Mutating a nanobody against a Terriglobia antitoxin protein

The target was the antitoxin Xre/MbcA/ParS-like toxin-binding domain-containing protein from Terriglobia.

Target sequence: MATTPSNREFETIPPGRFITLSVRAGEVFANHQKALGWLQTPNPSLSGRTPLEATATEEGFQEADEVLTRIEFGVLG

Starting nanobody, numbered sequentially rather than by an antibody scheme: EVQLVESGGGVVQPGGSLRLSCVASRIGYKLDIVAWYRQTPGNQRDWLATIIFDSLPRYADSVKGRFTVSRDNAKNTVYLQMNSLRPEDTALYYCRDLTRDYWGQGTLVTVSS

A model of the two together, with the target as the first chain:
């Protein structure tokens, strides 16, 4: 039997981009309502996408994550 | 180190309901982003549902419409309401804190007539 167990049907789902960004937002804002608000608000730094929408691609996730980093250190892009 | 503690498992007939609870072993540890999984013997753990903060629930297709994840902030407790249970829902159920990747030891659900 040569069935591979390495497909995406696994013992755990690794945190996807959506979950990873949500965890980061929670840490940065330290407030559930602020984090949820940011995740769901269109952002000029993301070409008008919400951070949540940006997680649909790896590039969009990286862009959203960079916005969080700038917020965390007081730098707006 | 934090452990999560699941409770609420038991034996129920097909079509029945159970509500599982998930709490942290450390008082004061906030459960922010929590997922539920289940495992049957010989298989990997399957993701079922995730709740992010007070909102944004997500579900695996296999349980959509039957399971509901929710959170009680005052009790710092995450719940999994399981309705319309079927024999194939028999499994060990785990909660997982996705913020720090902590797991519970699991609570057993048996659905049988």
């Amino acid at each position: 039997m040569a069935t591979t167990p390495s497909n995406r049907e696994f013992e755990t789902i690794p945190p996807g981009r959506f979950i990873t960004l949500s965890v980061r937002a929670g840490e940065v804002f330290a407030n559930h309502q602020k984090a949820l608000g940011w995740l769901q608000t269109p952002n000029p730094s993301l070409s008008g996408r919400t951070p949540l929408e940006a997680t649909a691609t790896e590039e969009g996730f990286q862009e959203a994550d960079e916005v969080l980093t700038r917020i965390e250190f007081g730098v707006l892009g | 180190e934090v452990q999560l503690v699941e409770s609420g498992g038991g034996v129920v007939q097909p079509g029945g309901s159970l509500r599982l609870s998930c709490v942290a072993s450390r008082i004061g540890y906030k459960l922010d982003i929590v997922a539920w999984y289940r495992q049957t013997p010989g298989n990997q753990r399957d993701w079922l549902a995730t709740i992010i903060f007070d909102s944004l629930p997500r579900y695996a297709d296999s349980v959509k419409g039957r399971f509901t994840v929710s959170r009680d902030n005052a009790k710092n407790t995450v719940y999994l309401q399981m309705n319309s249970l079927r024999p194939e829902d028999t499994a060990l159920y785990y909660c997982r804190d996705l913020t720090r990747d902590y797991w519970g030891q699991g609570t057993l659900v048996t659905v049988s007539s």

All structures and binding changes described here were predicted by computation, not observed in an experiment.

The first candidate carried R58->T in the nanobody's CDR2. The starting design had no reliable placement on the target, so what R58 touched was unknown. The mutation was predicted to leave binding about the same, and the placement remained uncertain. The starting design stayed as the template, the best design so far and the basis for the next candidate.

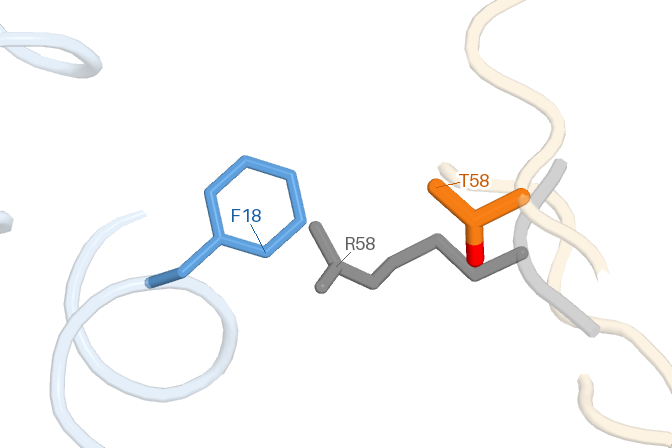
R58->T near target F18, with the old side chain in gray, the new one in orange and target residues in blue. Throughout, dashed lines are the polar contacts of just the one model drawn; some don't hold up in repeat predictions, and the text doesn't count them.

Next, F53->G removed an aromatic CDR2 side chain whose partners were also unknown. This was predicted to impair binding. Glycine offers little surface and loosens a loop, but no dependable contacts were available to confirm either explanation.

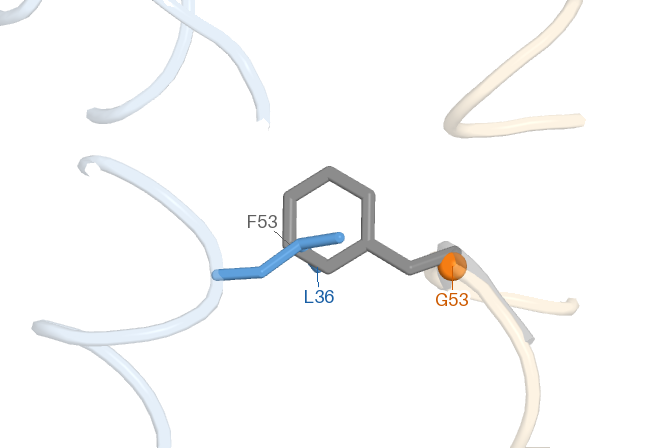
F53->G near target L36, with the two designs superimposed.

I52->P + F53->M changed adjacent CDR2 residues, neither with assignable contacts. The pair was predicted to impair binding and gave no clear pose. Proline may have distorted the backbone, or the ring at position 53 may have been missed.

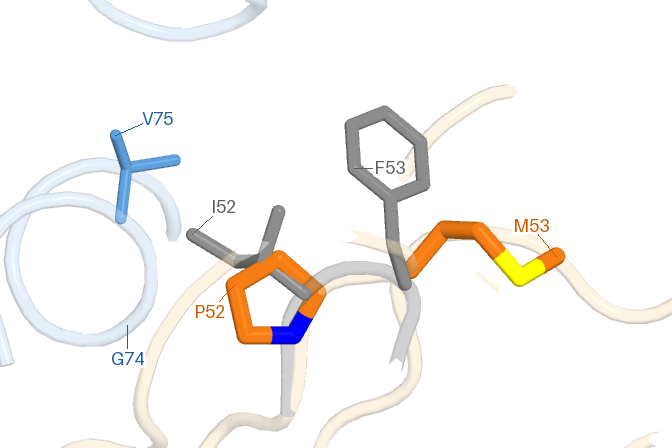
I52->P + F53->M near target G74 and V75, with the two designs superimposed.

F53->Y + L56->A + L98->V altered hydrophobic residues of undetermined role in CDR2 and CDR3. The prediction was impaired binding. With the pose unresolved, the effect of the added hydroxyl could not be separated from that of the shortened side chains.

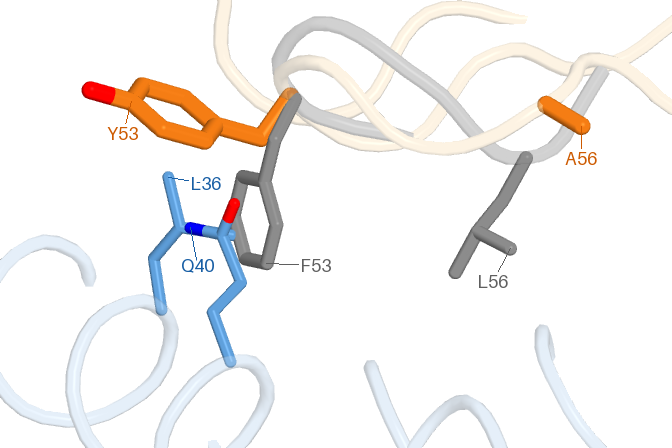
F53->Y + L56->A near target L36 and Q40, with the two designs overlaid.

F53->Y + L56->I + T99->S made conservative substitutions, again at residues without known partners. It too was predicted to impair binding, with no reliable contacts to explain why. F53->Y was common to this candidate and the previous one, but was not tested alone.

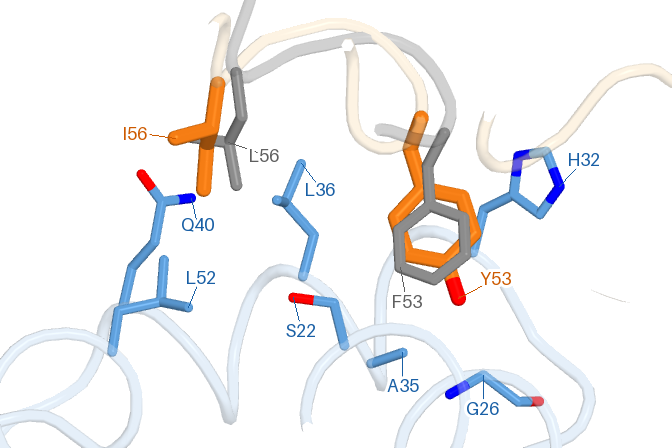
F53->Y + L56->I among target S22, G26, H32, A35, L36, Q40 and L52.

R58->F, still on the starting design, exchanged the arginine of unknown contacts for an aromatic ring. This mutation was predicted to improve binding greatly. A well-defined pose appeared, with F58 resting against target P5, F10 and F18. Since threonine had removed the same charge to no effect, the gain probably came from fitting a ring into this nonpolar patch. The candidate became the template.

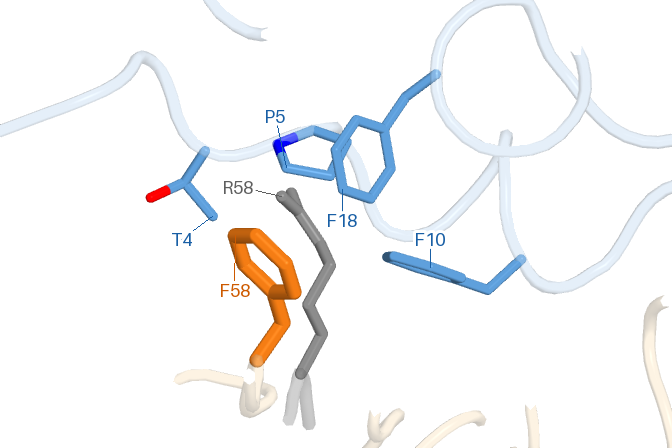
R58->F beside target T4, P5, F10 and F18.

D32->E + L56->D + R96->K involved every CDR. In the template, D32 hydrogen-bonded to target H32, L56 lay against target L36 and Q40, and R96 touched target I13 while hydrogen-bonding to the backbone of target F10 and T12. The combination was predicted to impair binding severely, and the pose became uncertain. A charge beside target L36 was a plausible cause, as was altered hydrogen-bond geometry at the other sites.

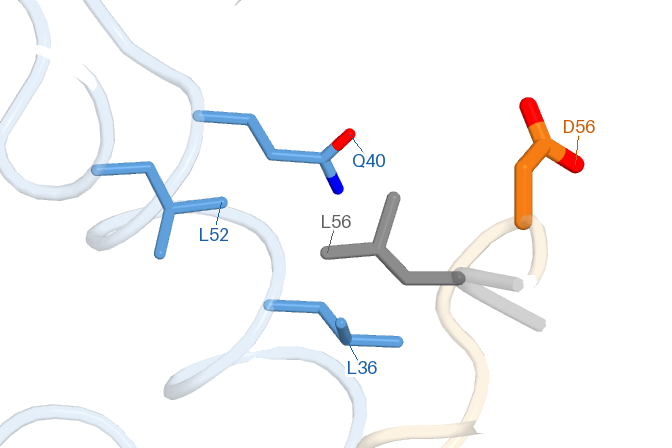
L56->D near target L36, Q40 and L52, with the two designs superimposed.

In T50->I + F53->H + L98->I, the original T50 touched target F10, L98 touched target I19, and F53 sat among target S22, G26, H32, A35 and L36. Strongly impaired binding was predicted, with no trustworthy pose. The more polar histidine may have suited that helical surface poorly, although any of these mutations could have contributed.

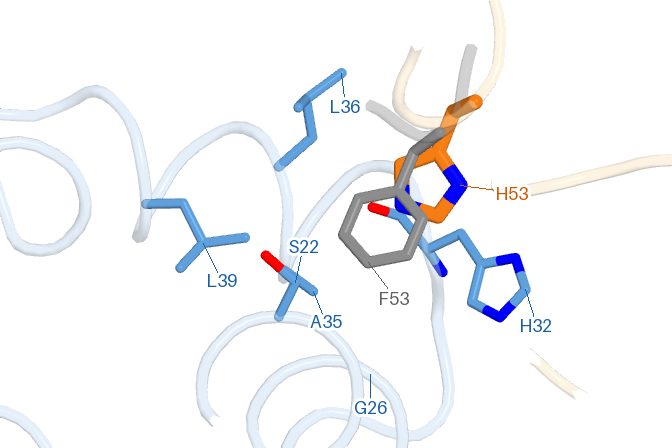
F53->H among target S22, G26, H32, A35, L36 and L39.

T99->V swapped a hydroxyl for a methyl group on a CDR3 residue that only grazed target V23. Binding was predicted to be essentially unchanged. V99 made fuller contact with target V23, but apparently too little to matter, and the template was kept.

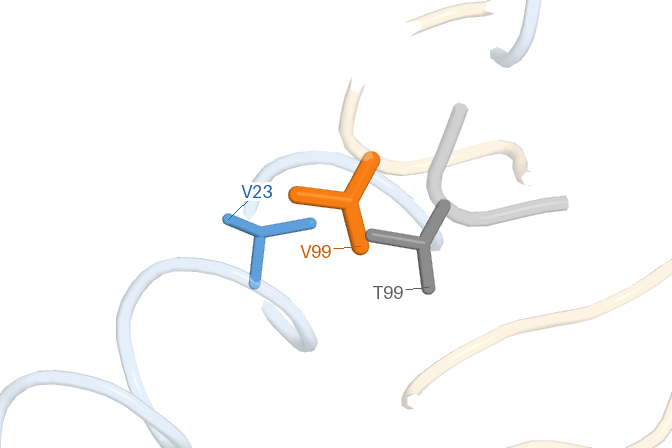
T99->V beside target V23.

F53->V + S55->Y + F58->L replaced the rings facing the target's S22 to L36 surface and its P5, F10 and F18 patch, and enlarged a serine that brushed target L36. These mutations were predicted to impair binding greatly, leaving no clear placement. Smaller side chains may have underfilled the aromatic sites, or the tyrosine may have crowded the interface.

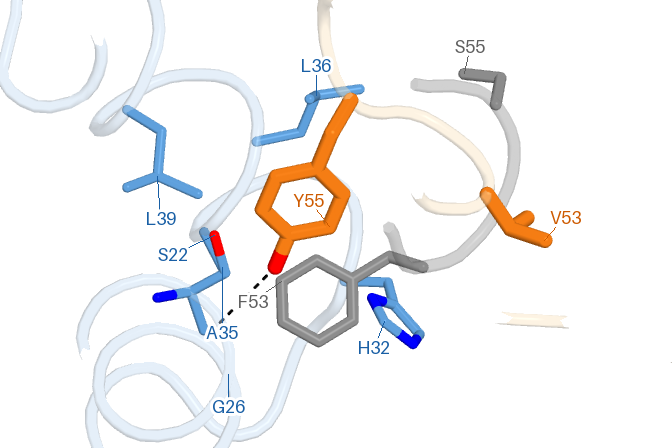
F53->V + S55->Y among target S22, G26, H32, A35, L36 and L39.

L98->D put an acid in place of the CDR3 leucine that leaned on target I19. It was predicted to impair binding, and the nanobody could no longer be placed reliably. In this template, at least, trading a nonpolar contact for a charge seemed costly.

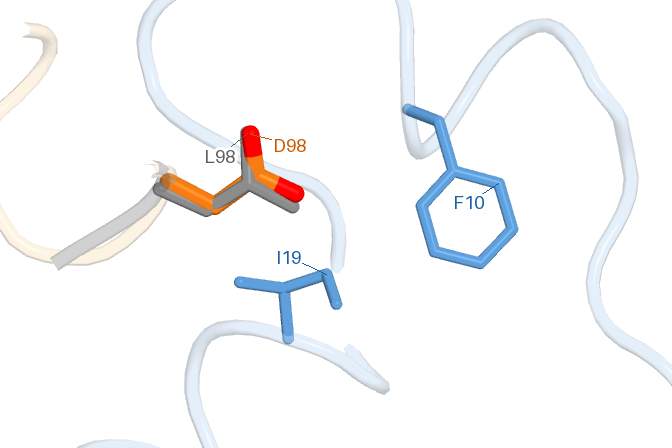
L98->D near target F10 and I19, with the two designs overlaid.

D54->K reversed the charge of a CDR2 residue that lay against target H32 and hydrogen-bonded to both H32 and Q33. The reversal was predicted to impair binding sharply, and no definite pose remained. A lysine side chain cannot accept hydrogen bonds as aspartate does, which probably made it a poor partner here.

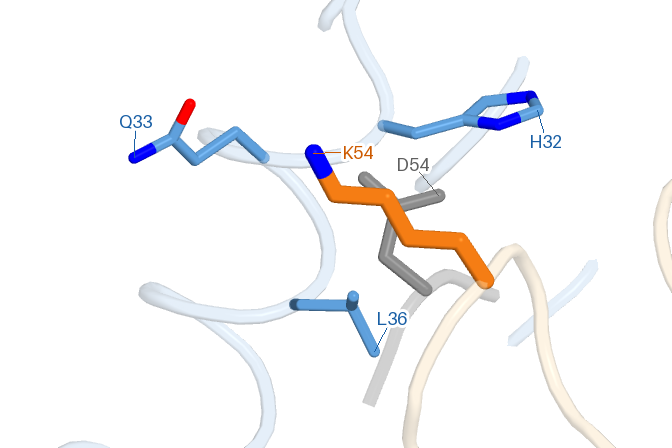
D54->K beside target H32, Q33 and L36.

D54->E + F58->Q + D101->N lengthened that same aspartate, removed the ring on target P5, F10 and F18, and neutralized a residue that skimmed target I13. The candidate was predicted to impair binding. In a shifted pose, E54 kept target H32 but lost Q33, and Q58 reached only target F18. Nanobody I52 and L56 gained contacts, while framework Y37 and W47 lost their hold on target F10. Reduced packing at position 58 was a likely, though unisolated, cause.

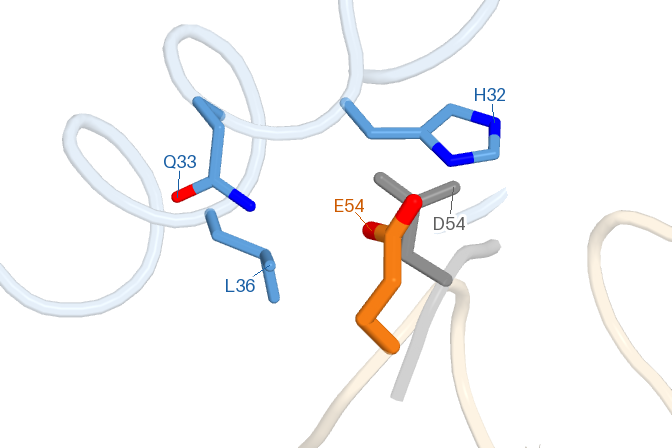
D54->E beside target H32, Q33 and L36.

D54->E + P57->I + L98->D changed the aspartate bonded to target H32 and Q33, a proline with no lasting target contact, and the leucine on target I19. Together they were predicted to improve binding, and this candidate became the template. E54 hydrogen-bonded to target H32, while I57 and D98 lightly touched target F10 and I19, respectively. The pose shifted: nanobody Y37 lost its bond to the target F10 backbone, and W47 moved from target N7 and F10 to T12, I13 and P14. This reseating may explain why L98->D, unfavorable alone, was now accommodated. No single mutation could be credited.

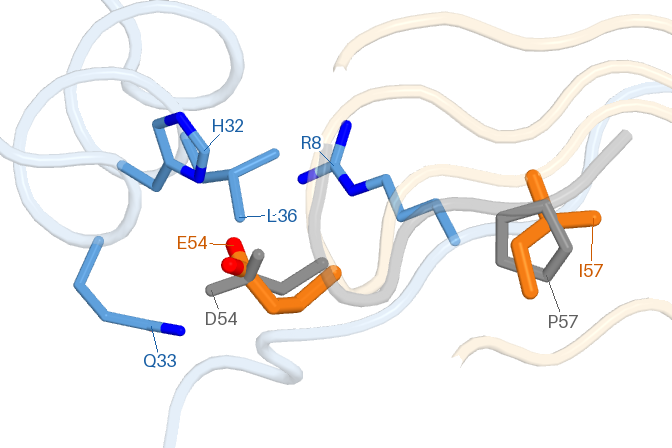
D54->E + P57->I near target R8, H32, Q33 and L36, with the two designs superimposed.

I57->E + T99->R introduced charges where I57 grazed target F10 and T99 now rested on target V23. The prediction was impaired binding. R99 still reached target V23, but E57 had no steady partner, and nanobody K64 lost its salt bridge to target E11. Those losses may have outweighed new packing by nanobody I52 and L56.

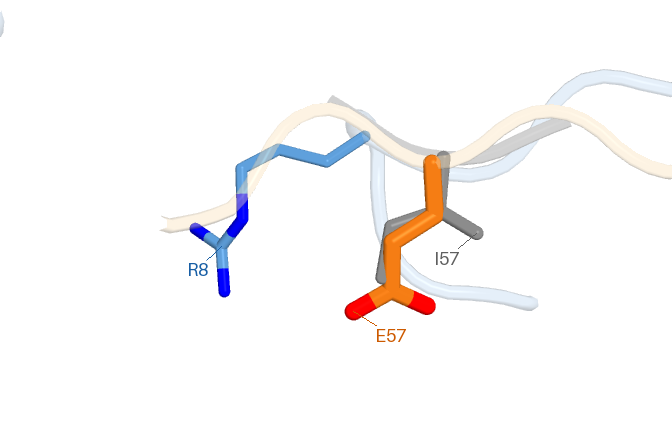
I57->E near target R8.

L56->E + F58->W + Y59->R altered residues clustered around target F10. L56 and F58 both touched target F10 and F18, F58 also met target P14, and Y59 made a backbone-to-backbone hydrogen bond with target F10. The set was predicted to impair binding severely, with the pose unresolved. Burying glutamate against aromatic rings was one likely penalty, and the bulk of tryptophan could have been another.

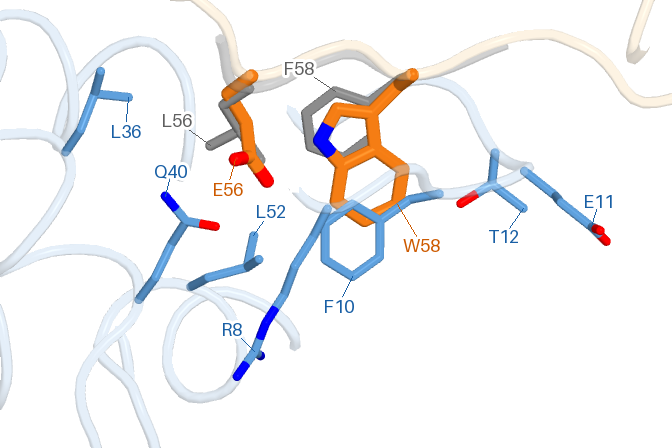
L56->E + F58->W near target R8, F10, E11, T12, L36, Q40 and L52, with the two designs overlaid.

I52->D replaced a CDR2 isoleucine that lay against target F18. This change alone was predicted to impair binding greatly, and no dependable pose was found. The carboxylate would probably have had to shed water beside the ring without a polar partner to compensate.

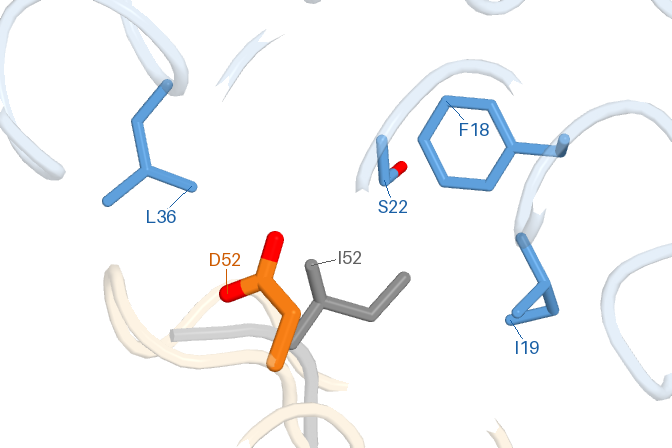
I52->D near target F18, I19, S22 and L36, with the two designs superimposed.

F53->I substituted a branched side chain for the ring contacting target S22, H32 and L36. Strongly impaired binding was predicted, again without a settled placement. Because isoleucine is also hydrophobic, the site appeared to depend on the flat shape or reach of phenylalanine.

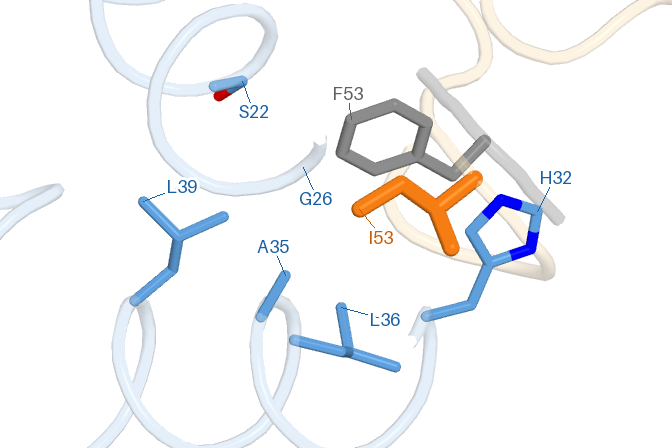
F53->I among target S22, G26, H32, A35, L36 and L39.

Y59->S + T99->V shrank the residue whose backbone bonded to target F10 and made the one on target V23 less polar. The pair was predicted to improve binding and was carried forward. S59 kept the backbone bond, V99 stayed on target V23, and nanobody L56 gained contact with target L36. T99->V had been neutral on an earlier template, so the gain could have come from serine, from valine in the shifted pose, or from both.

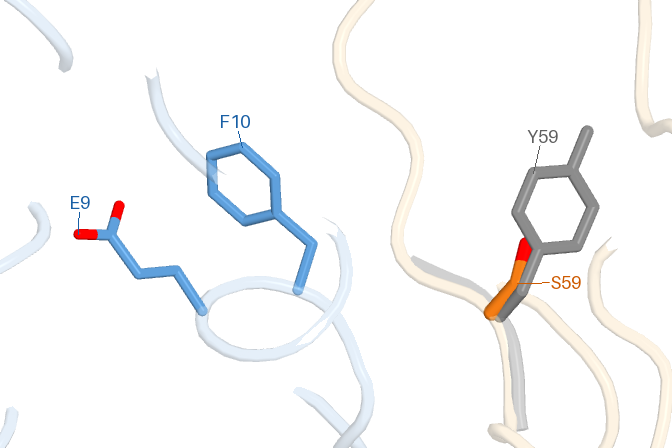
Y59->S beside target E9 and F10.

That candidate was the best design overall. Its mutations, D54->E + P57->I + R58->F + Y59->S + L98->D + T99->V, were predicted to improve binding greatly over the start, with a confidently modelled interface.

Final nanobody: EVQLVESGGGVVQPGGSLRLSCVASRIGYKLDIVAWYRQTPGNQRDWLATIIFESLIFSADSVKGRFTVSRDNAKNTVYLQMNSLRPEDTALYYCRDDVRDYWGQGTLVTVSS

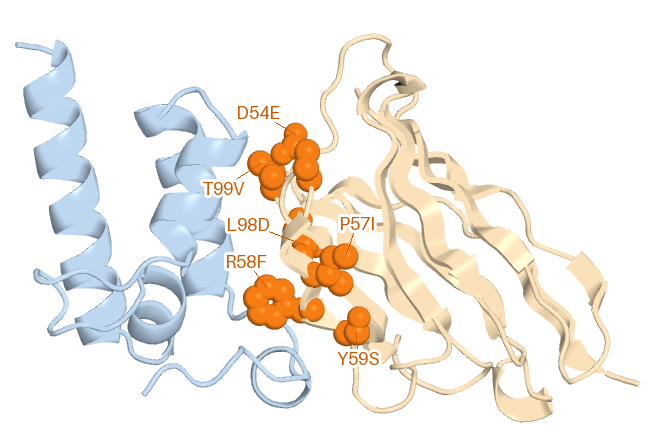
The whole final complex, with the target in pale blue, the nanobody in pale orange and side chains that differ from the start as orange spheres.

The predictions favored a binder that presented a largely hydrophobic CDR2 to target F10, P14, F18 and L36. Phenylalanine at nanobody position 58 gave the clearest single gain, and phenylalanine at 53 was preferred to both glycine and isoleucine. A nonpolar I52 suited target F18. L56 spanned target F10, F18, L36 and Q40, although it was only ever changed alongside other residues.

Around this core, the predictions favored an acidic side chain at nanobody position 54 to hydrogen-bond with target H32, and a backbone bond from position 59 to target F10, for which serine sufficed. Framework W47 covered target E11 through P14, while nanobody I33 and V99 met target I19 and V23. The predictions argued against acids at 52 and probably 56, lysine at 54, and replacing either phenylalanine. An acid at 98 was disfavored alone and accepted only together with E54 and I57.